Our target is an antitoxin SocA-like Panacea domain-containing protein from Bacteroidales: MTHFDKLRLTEIVLYILNKTNGLDYYHVFKVIYFANVAHLAKYGSLMVSDDFCALPDGPVPSNLYNCVKGEQFCDKDLQSMLDESVSKGKDDAYYMLEAKREADEEYLSKADIEVLDESISENAYLPYGDLRAKSHGEEWKRAFEQHGRKVVDVIGMAKDGMASDGMIAYIKENLAVEDALS

We start from this 72-residue minibinder: MLSEEEAEALVDKLEELWPHVGYSLIVKVYEKFGLKPSPKEVMKILKMGREEFREAIRELIKRAREEARRRQ

Predicted complex (target, then binder):
């Protein structure tokens, strides 16, 4: 993840927390996941550049997960941004997150806001069990059944989001060009 | 550094992908050329029409080539 990727991810978390007046991190991660799926299917690109990992309770954004959970090897730059921007509750399995400030929407596109608003509306207040079941889609299943790394595939996410064949072609080309620039 | 031909090919490719170019790809273009993206610049490019987008990418690459020449 680039520095810009981490700045955007932080503002995305803040946007969600601003709209929900606080939300537990399980719901936050799933709101982000489904917004990212929708962004792929509708616009042909990723909203967030974090890697998603297929955990038993559904896909999670790996770098964000590590920093929110306080893992020793979380990205220190992202951790610093989150610590300055988000407060964390205590004593819960899925502790609450609260925004310390308003999101800077200069980091967000109109498309980002559209898919975030839609995901918040659909997912933020689903009971845990319903959201968990919803997050166990076909790409999650494929990734979870892999040996070793259980990384959620971008094309698989797009298919779960019902991307057309034409849109899948654009996504593949976007990924190829981005990789060539790396 | 990219040659002039390689730079034009990149401009052409990015125009082909419009309007499905995401923020991440634009950031990669900045970083490939040692430029630091600002949120305002990146989000402005995402809002451009096709012709404006093409010219913005061409100008970005031109700026990068001038900076590279200055650092010899």
């Amino acid at each position: 993840m680039t520095h810009f990727d981490k700045l955007r991810l932080t503002e995305i978390v803040l946007y969600i927390l601003n709209k929900t007046n606080g939300l537990d991190y399980y719901h936050v991660f799933k709101v982000i996941y489904f917004a990212n799926v929708a962004h792929l299917a509708k616009y042909g690109s990723l909203m967030v550049s974090d890697d998603f990992c297929a955990l038993p309770d559904g896909p999670v954004p790996s770098n964000l997960y590590n920093c929110v959970k306080g893992e020793q090897f979380c990205d220190k730059d992202l951790q610093s941004m989150l610590d300055e921007s988000v407060s964390k509750g205590k004593d819960d399995a899925y502790y609450m997150l609260e925004a310390k400030r308003e999101a800077d929407e200069e980091y967000l596109s109109k498309a980002d806001i559209e898919v975030l608003d839609e995901s918040i509306s659909e997912n933020a207040y689903l009971p845990y069990g319903d959201l968990r079941a919803k997050s166990h889609g076909e790409e999650w299943k494929r990734a979870f059944e892999q040996h070793g790394r259980k990384v959620v595939d971008v094309i698989g996410m797009a298919k779960d989001g019902m991307a057309s064949d034409g849109m899948i072609a654009y996504i593949k080309e976007n990924l190829a060009v981005e990789d060539a620039l790396s | 550094m990219l040659s002039e031909e390689e730079a034009e090919a990149l401009v052409d490719k990015l125009e082909e992908l419009w309007p499905h170019v995401g923020y991440s790809l634009i950031v990669k273009v900045y970083e490939k050329f040692g430029l630091k993206p600002s949120p305002k610049e990146v989000m402005k490019i995402l809002k451009m029409g096709r012709e404006e987008f093409r010219e913005a990418i061409r100008e970005l690459i031109k700026r990068a080539r001038e900076e590279a020449r200055r650092r010899q």

The site has two sides. On one, the binder's first helix, the following loop and part of its second helix meet the target's helical stretch from M167 to L181. On the other, the binder's second and third helices meet target F4, D5, R8 and the segment from E106 to S109.

Every structure and outcome here is computed by a prediction model, and none is measured. Each round modifies the best design so far, which we call the baseline.

## Round 1: E16R, G22S, E31N

Modeling suggests that, with E16R, G22S and E31N, the binder loses much of its affinity. Originally, E16 and loop residue G22 only graze target Y170 and S45, while E31 rests on target T2. The variant has no reliable placement, so we cannot assign blame.

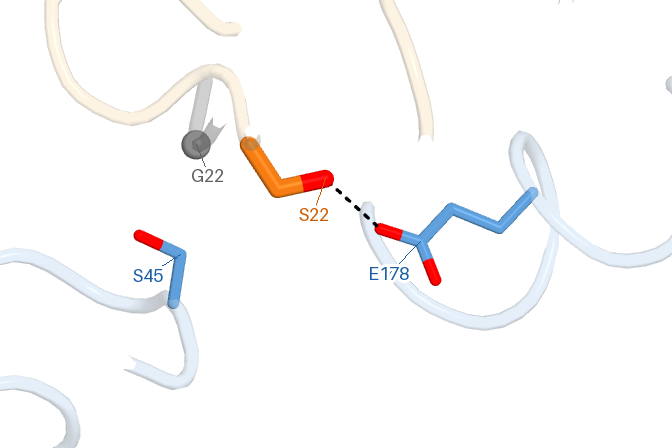
G22S near target S45 and E178, with the old side chain gray, the new orange and target residues blue throughout the close-ups. The close-ups each come from a single predicted structure, whose polar contacts are dashed; the text follows the consensus of the predictions, so the two can differ.

## Round 2: K13A, Y23T, K32I, P39L

K13A, Y23T, K32I and P39L presumably make the binder far inferior to the baseline. No convincing complex emerges. Alanine cannot keep K13's salt bridge to target E173, and threonine is probably too short to replace Y23 against target F4, D5 and R8.

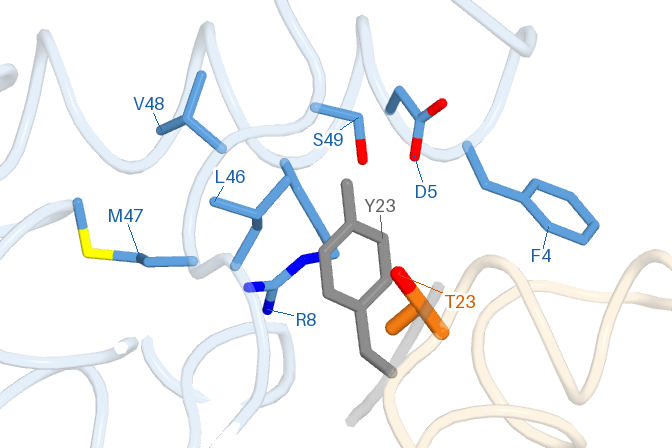
Y23T with target F4, D5, R8 and L46 through S49.

## Round 3: L10D, V21I, V27A

L10D, V21I and V27A are predicted to weaken binding sharply. L10 had covered target L181, and V27 target F4. Putting a charge against one hydrophobic partner and withdrawing from the other could both hurt, but the model cannot settle on a pose.

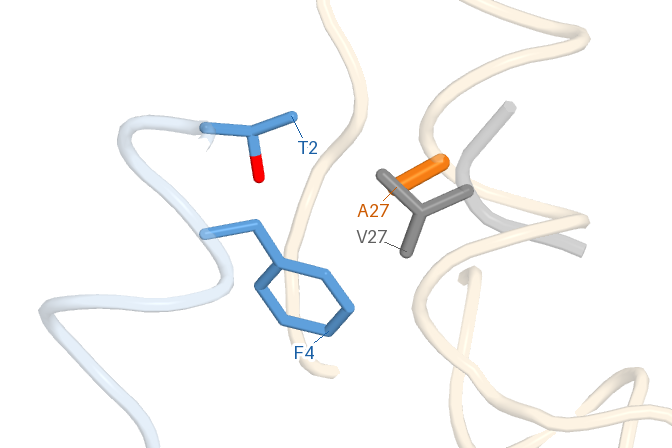
V27A beside target T2 and F4.

## Round 4: P19G, Y23M, L46H

Relative to the baseline, P19G, Y23M and L46H give a better predicted binder, and we keep all three. In the second helix, flexible M23 retains tyrosine's packing on target F4 and R8 but gives up its hydrogen bonds to D5 and S49. Binder S24 switches its hydrogen bond from target E178 to D5. G19 now brushes target Y43, and H46, like the leucine before it, skims target S109. This round cannot divide the credit.

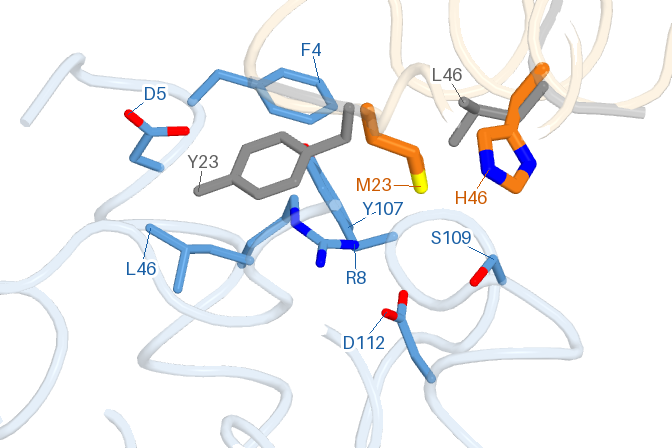
Y23M and L46H among target F4, D5, R8, L46, Y107, S109 and D112.

## Round 5: H46L

Modeling suggests that, upon H46L, the binder loses a great deal of affinity. Restoring leucine in the third helix removes the light contact with target S109, and binder S24 again bonds to target E178. So histidine matters here, perhaps because a polar ring suits the serine, though so faint a contact hardly explains the size of the drop.

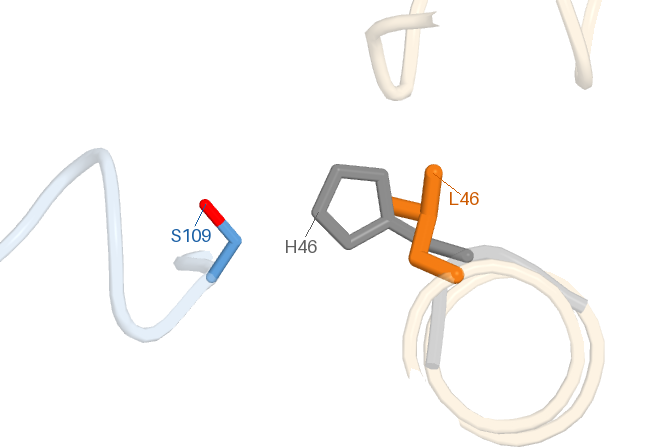
H46L beside target S109.

## Round 6: L10N, L14V, E16P, K32R

For binding the target, L10N, L14V, E16P and K32R presumably leave the design well below the baseline. The first three positions had lightly touched the target, and K32 had leaned on target L181. Proline may disrupt the first helix, but with no trustworthy pose, that remains a guess.

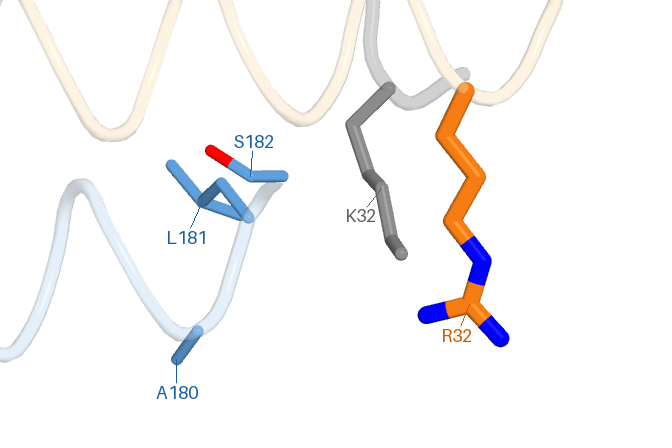
K32R near target A180, L181 and S182, with the variant laid onto the earlier pose.

## Round 7: M43K

M43K is predicted to improve binding, and joins the baseline. Methionine in this third-helix position packed on target L108 and S109. Lysine lies along target E106 and hydrogen bonds to the backbone of E105 and L108, which suggests that its amino group satisfies exposed carbonyls. Binder M23 gains target Y107 and L108, and H46 settles on S109, although binder K40 loses its salt bridge to E106.

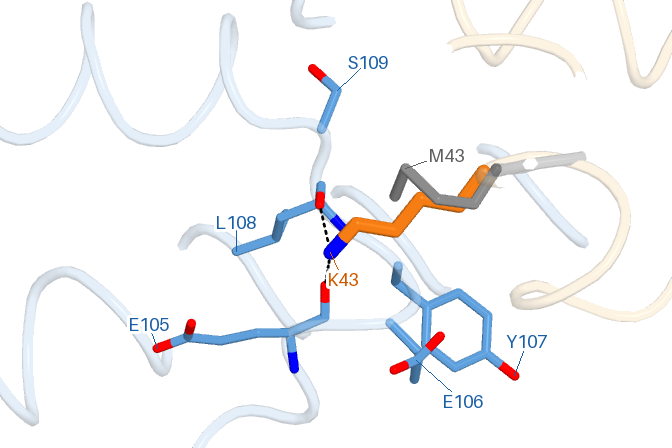
M43K against target E105 through S109.

## Round 8: P39L

Compared with the baseline, P39L makes a far poorer predicted binder. Leucine touches the same target residues as proline: F4, E106 and Y107. Elsewhere, binder M23 gains target F4 but loses R8 and Y107, and binder L10 leaves target L181. The extra bulk may shift how the whole binder sits.

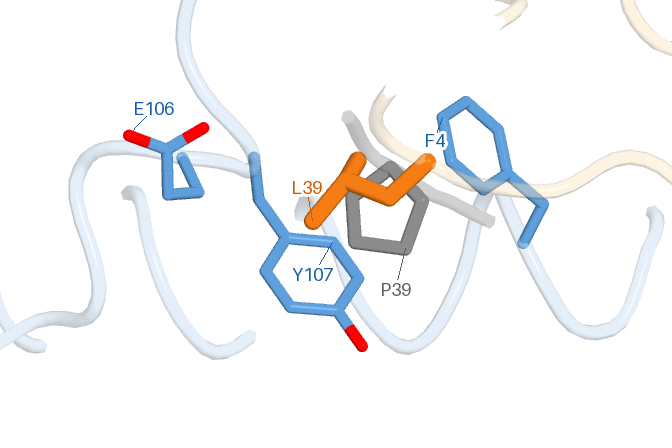
P39L with target F4, E106 and Y107.

## Round 9: L17Q, K28I, P39L, K43R

Modeling suggests that L17Q, K28I, P39L and K43R cost the binder much of its affinity. No dependable pose is found. P39L was already damaging alone, and isoleucine cannot form K28's salt bridge to target E178, so we learn little about arginine at 43.

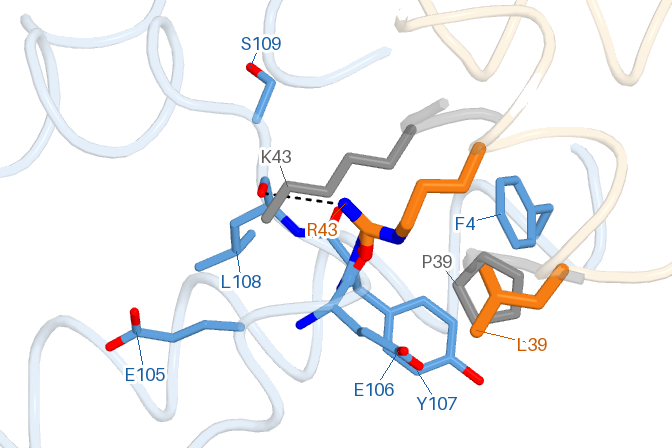
K43R and P39L with target F4 and E105 through S109.

## Round 10: E16Q, K28Y, E31K, K43F

E16Q, K28Y, E31K and K43F presumably put binding far below the baseline. The complex is uncertain, but two charged anchors are gone: tyrosine cannot make a salt bridge with target E178, and phenylalanine's ring cannot donate K43's hydrogen bonds.

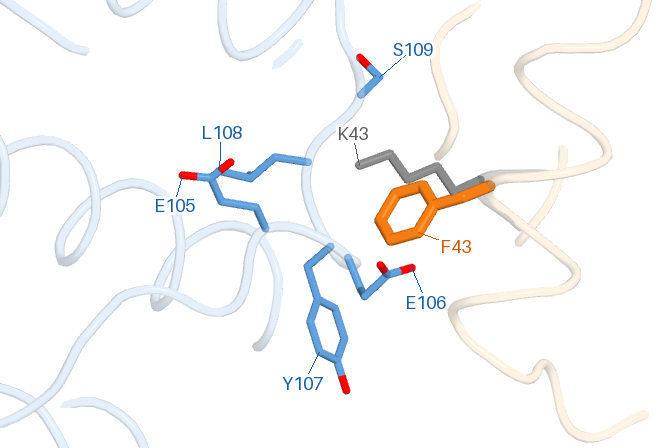
K43F near target E105 through S109, with the variant laid onto the earlier pose.

## Round 11: L14V

L14V is expected to weaken binding greatly. Both side chains only graze target V177, but the neighbors change. Binder K13 loses V177 and its salt bridge to target E173, while binder L17 trades target Y170 for V177. Leucine may therefore hold the first helix in position, something the shorter, beta-branched valine does less well.

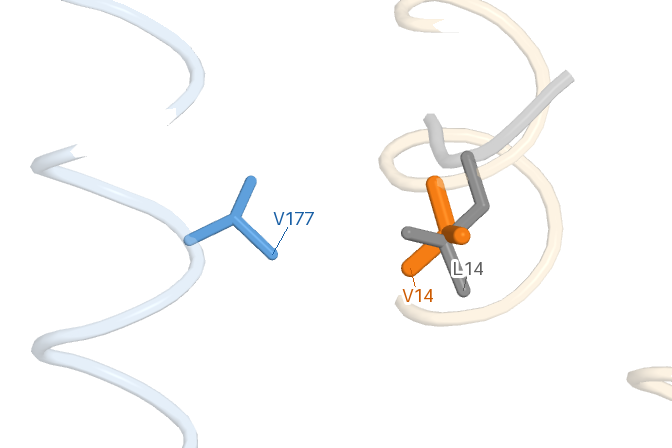
L14V beside target V177.

## Round 12: G22N, P39A, K40R, H46N

Against the baseline, G22N, P39A, K40R and H46N yield a much poorer predicted binder. N22 adds a hydrogen bond to the backbone of target L46. However, A39 keeps only target Y107, R40 has no steady partner, and N46 merely brushes target S109, where histidine had packed. Those losses may outweigh the new bond.

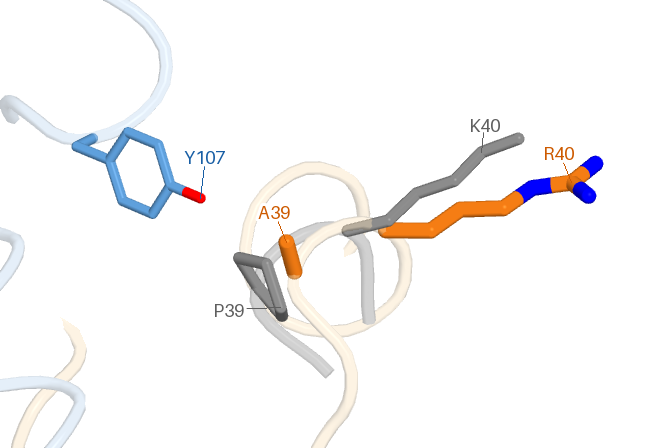
P39A and K40R near target Y107, with the old binder laid onto the new pose.

## Round 13: L10Y, E16D, K40A, V42G

Modeling suggests a steep loss of affinity upon L10Y, E16D, K40A and V42G. Tyrosine may crowd target L181, where L10 had packed, while glycine removes V42's cover on target F4 and could loosen the third helix. With no credible pose, neither idea can be checked.

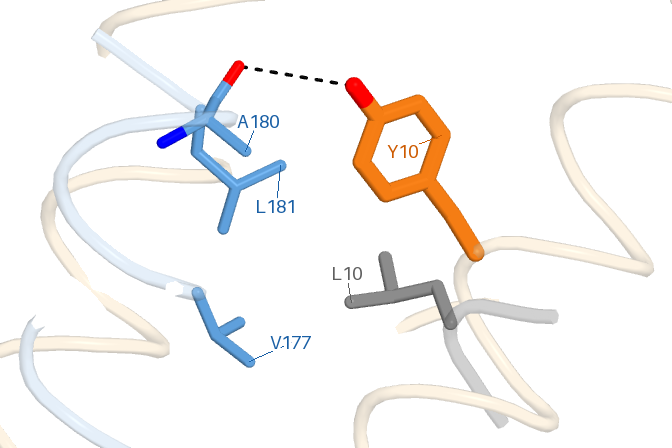
L10Y with target V177, A180 and L181.

## Round 14: G22N, P39A, K47A, R58K

G22N, P39A, K47A and R58K presumably make the binder superior to the baseline, and all four are carried forward. N22 packs on target S45, which glycine only grazed, and bonds to the backbone of target L46. Binder H20 gains a backbone hydrogen bond with S45. A39 keeps target E106 and Y107 but releases F4, which binder M23 picks up. Positions 47 and 58 make no lasting target contact.

Round 12 shared the first two substitutions, so its decline may trace to K40R or H46N, unless K47A or R58K helps indirectly here.

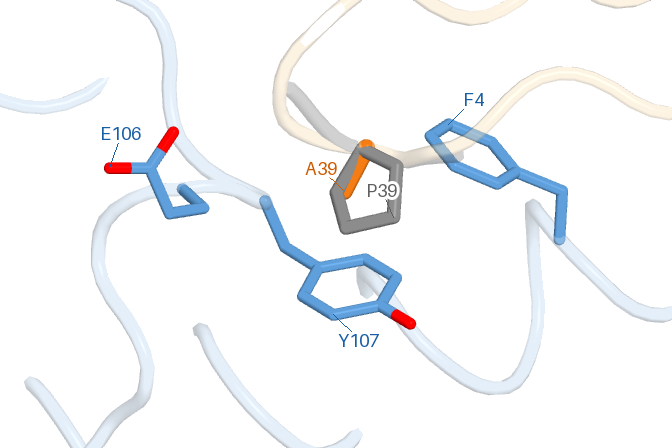
P39A with target F4, E106 and Y107.

## Round 15: L25F, E31K, A39S, K43Y

L25F, E31K, A39S and K43Y are predicted to weaken binding severely. The model finds no clear placement. Phenylalanine may be too large for L25's place against target V177 and E178, and tyrosine lacks the amino group that K43 offers the target backbone.

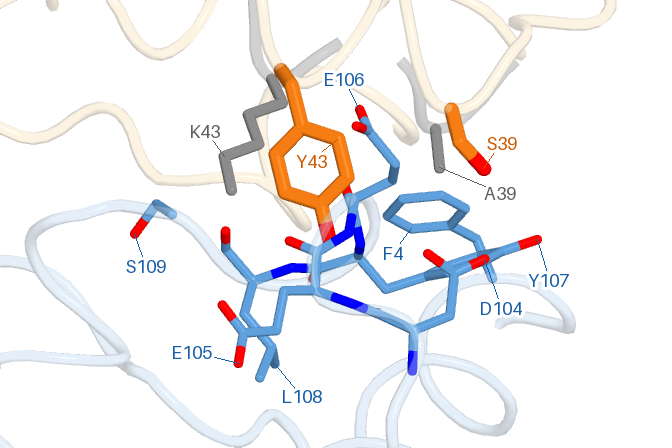
A39S and K43Y near target F4 and D104 through S109, with the variant laid onto the earlier pose.

## Round 16: K40R, R65F, A68E

Relative to the baseline, K40R, R65F and A68E give a roughly equivalent predicted binder, and are not kept. Arginine rests on target E106 as lysine did, and the two fourth-helix positions have no steady target contact. This tolerance makes H46N the likelier suspect in round 12.

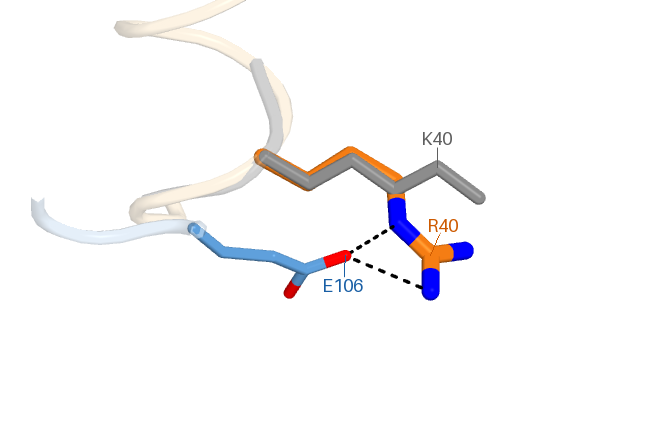
K40R beside target E106.

## What this target wants

The best design comes from round 14, with a confidently modeled interface and far better predicted binding than the start: MLSEEEAEALVDKLEELWGHVNMSLIVKVYEKFGLKPSAKEVKKIHAMGREEFREAIKELIKRAREEARRRQ

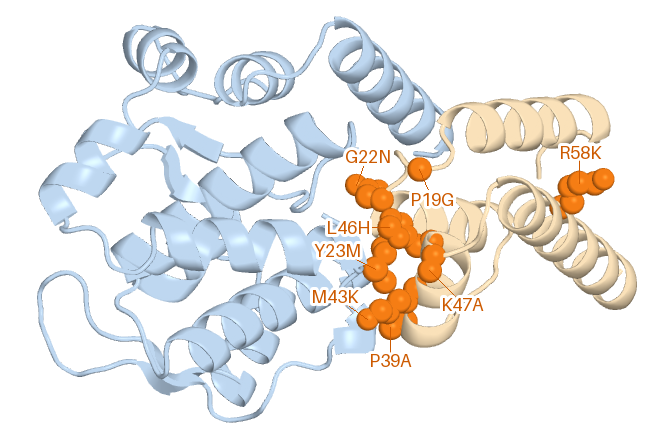
The final complex, target pale blue and binder pale orange, with side chains that differ from the start as orange spheres.

The clearest lessons come from single substitutions. The predictions favor lysine over methionine at binder position 43, where it reaches the backbone of target E105 and L108, and histidine over leucine at 46, beside target S109. They favor leucine over valine at 14, and a compact proline or alanine over leucine at 39.

The rest of the interface is less directly tested. The favored design places hydrophobic M23 and V27 on target F4, and L10, L17 and L25 along the target's Y170 to L181 stretch. Lysines at 13 and 28 pair with target E173 and E178. Polar H20 and N22 hydrogen bond to the target backbone around Y43 to L46, and S24 to target D5. Position 40 appears to accept either lysine or arginine.

The predictions argue against added bulk at 39, valine at 14 and leucine at 46. More tentatively, since these changes came in groups, they discourage aromatics at 43, giving up the salt-bridging lysines, and shrinking the side chains that cover target F4.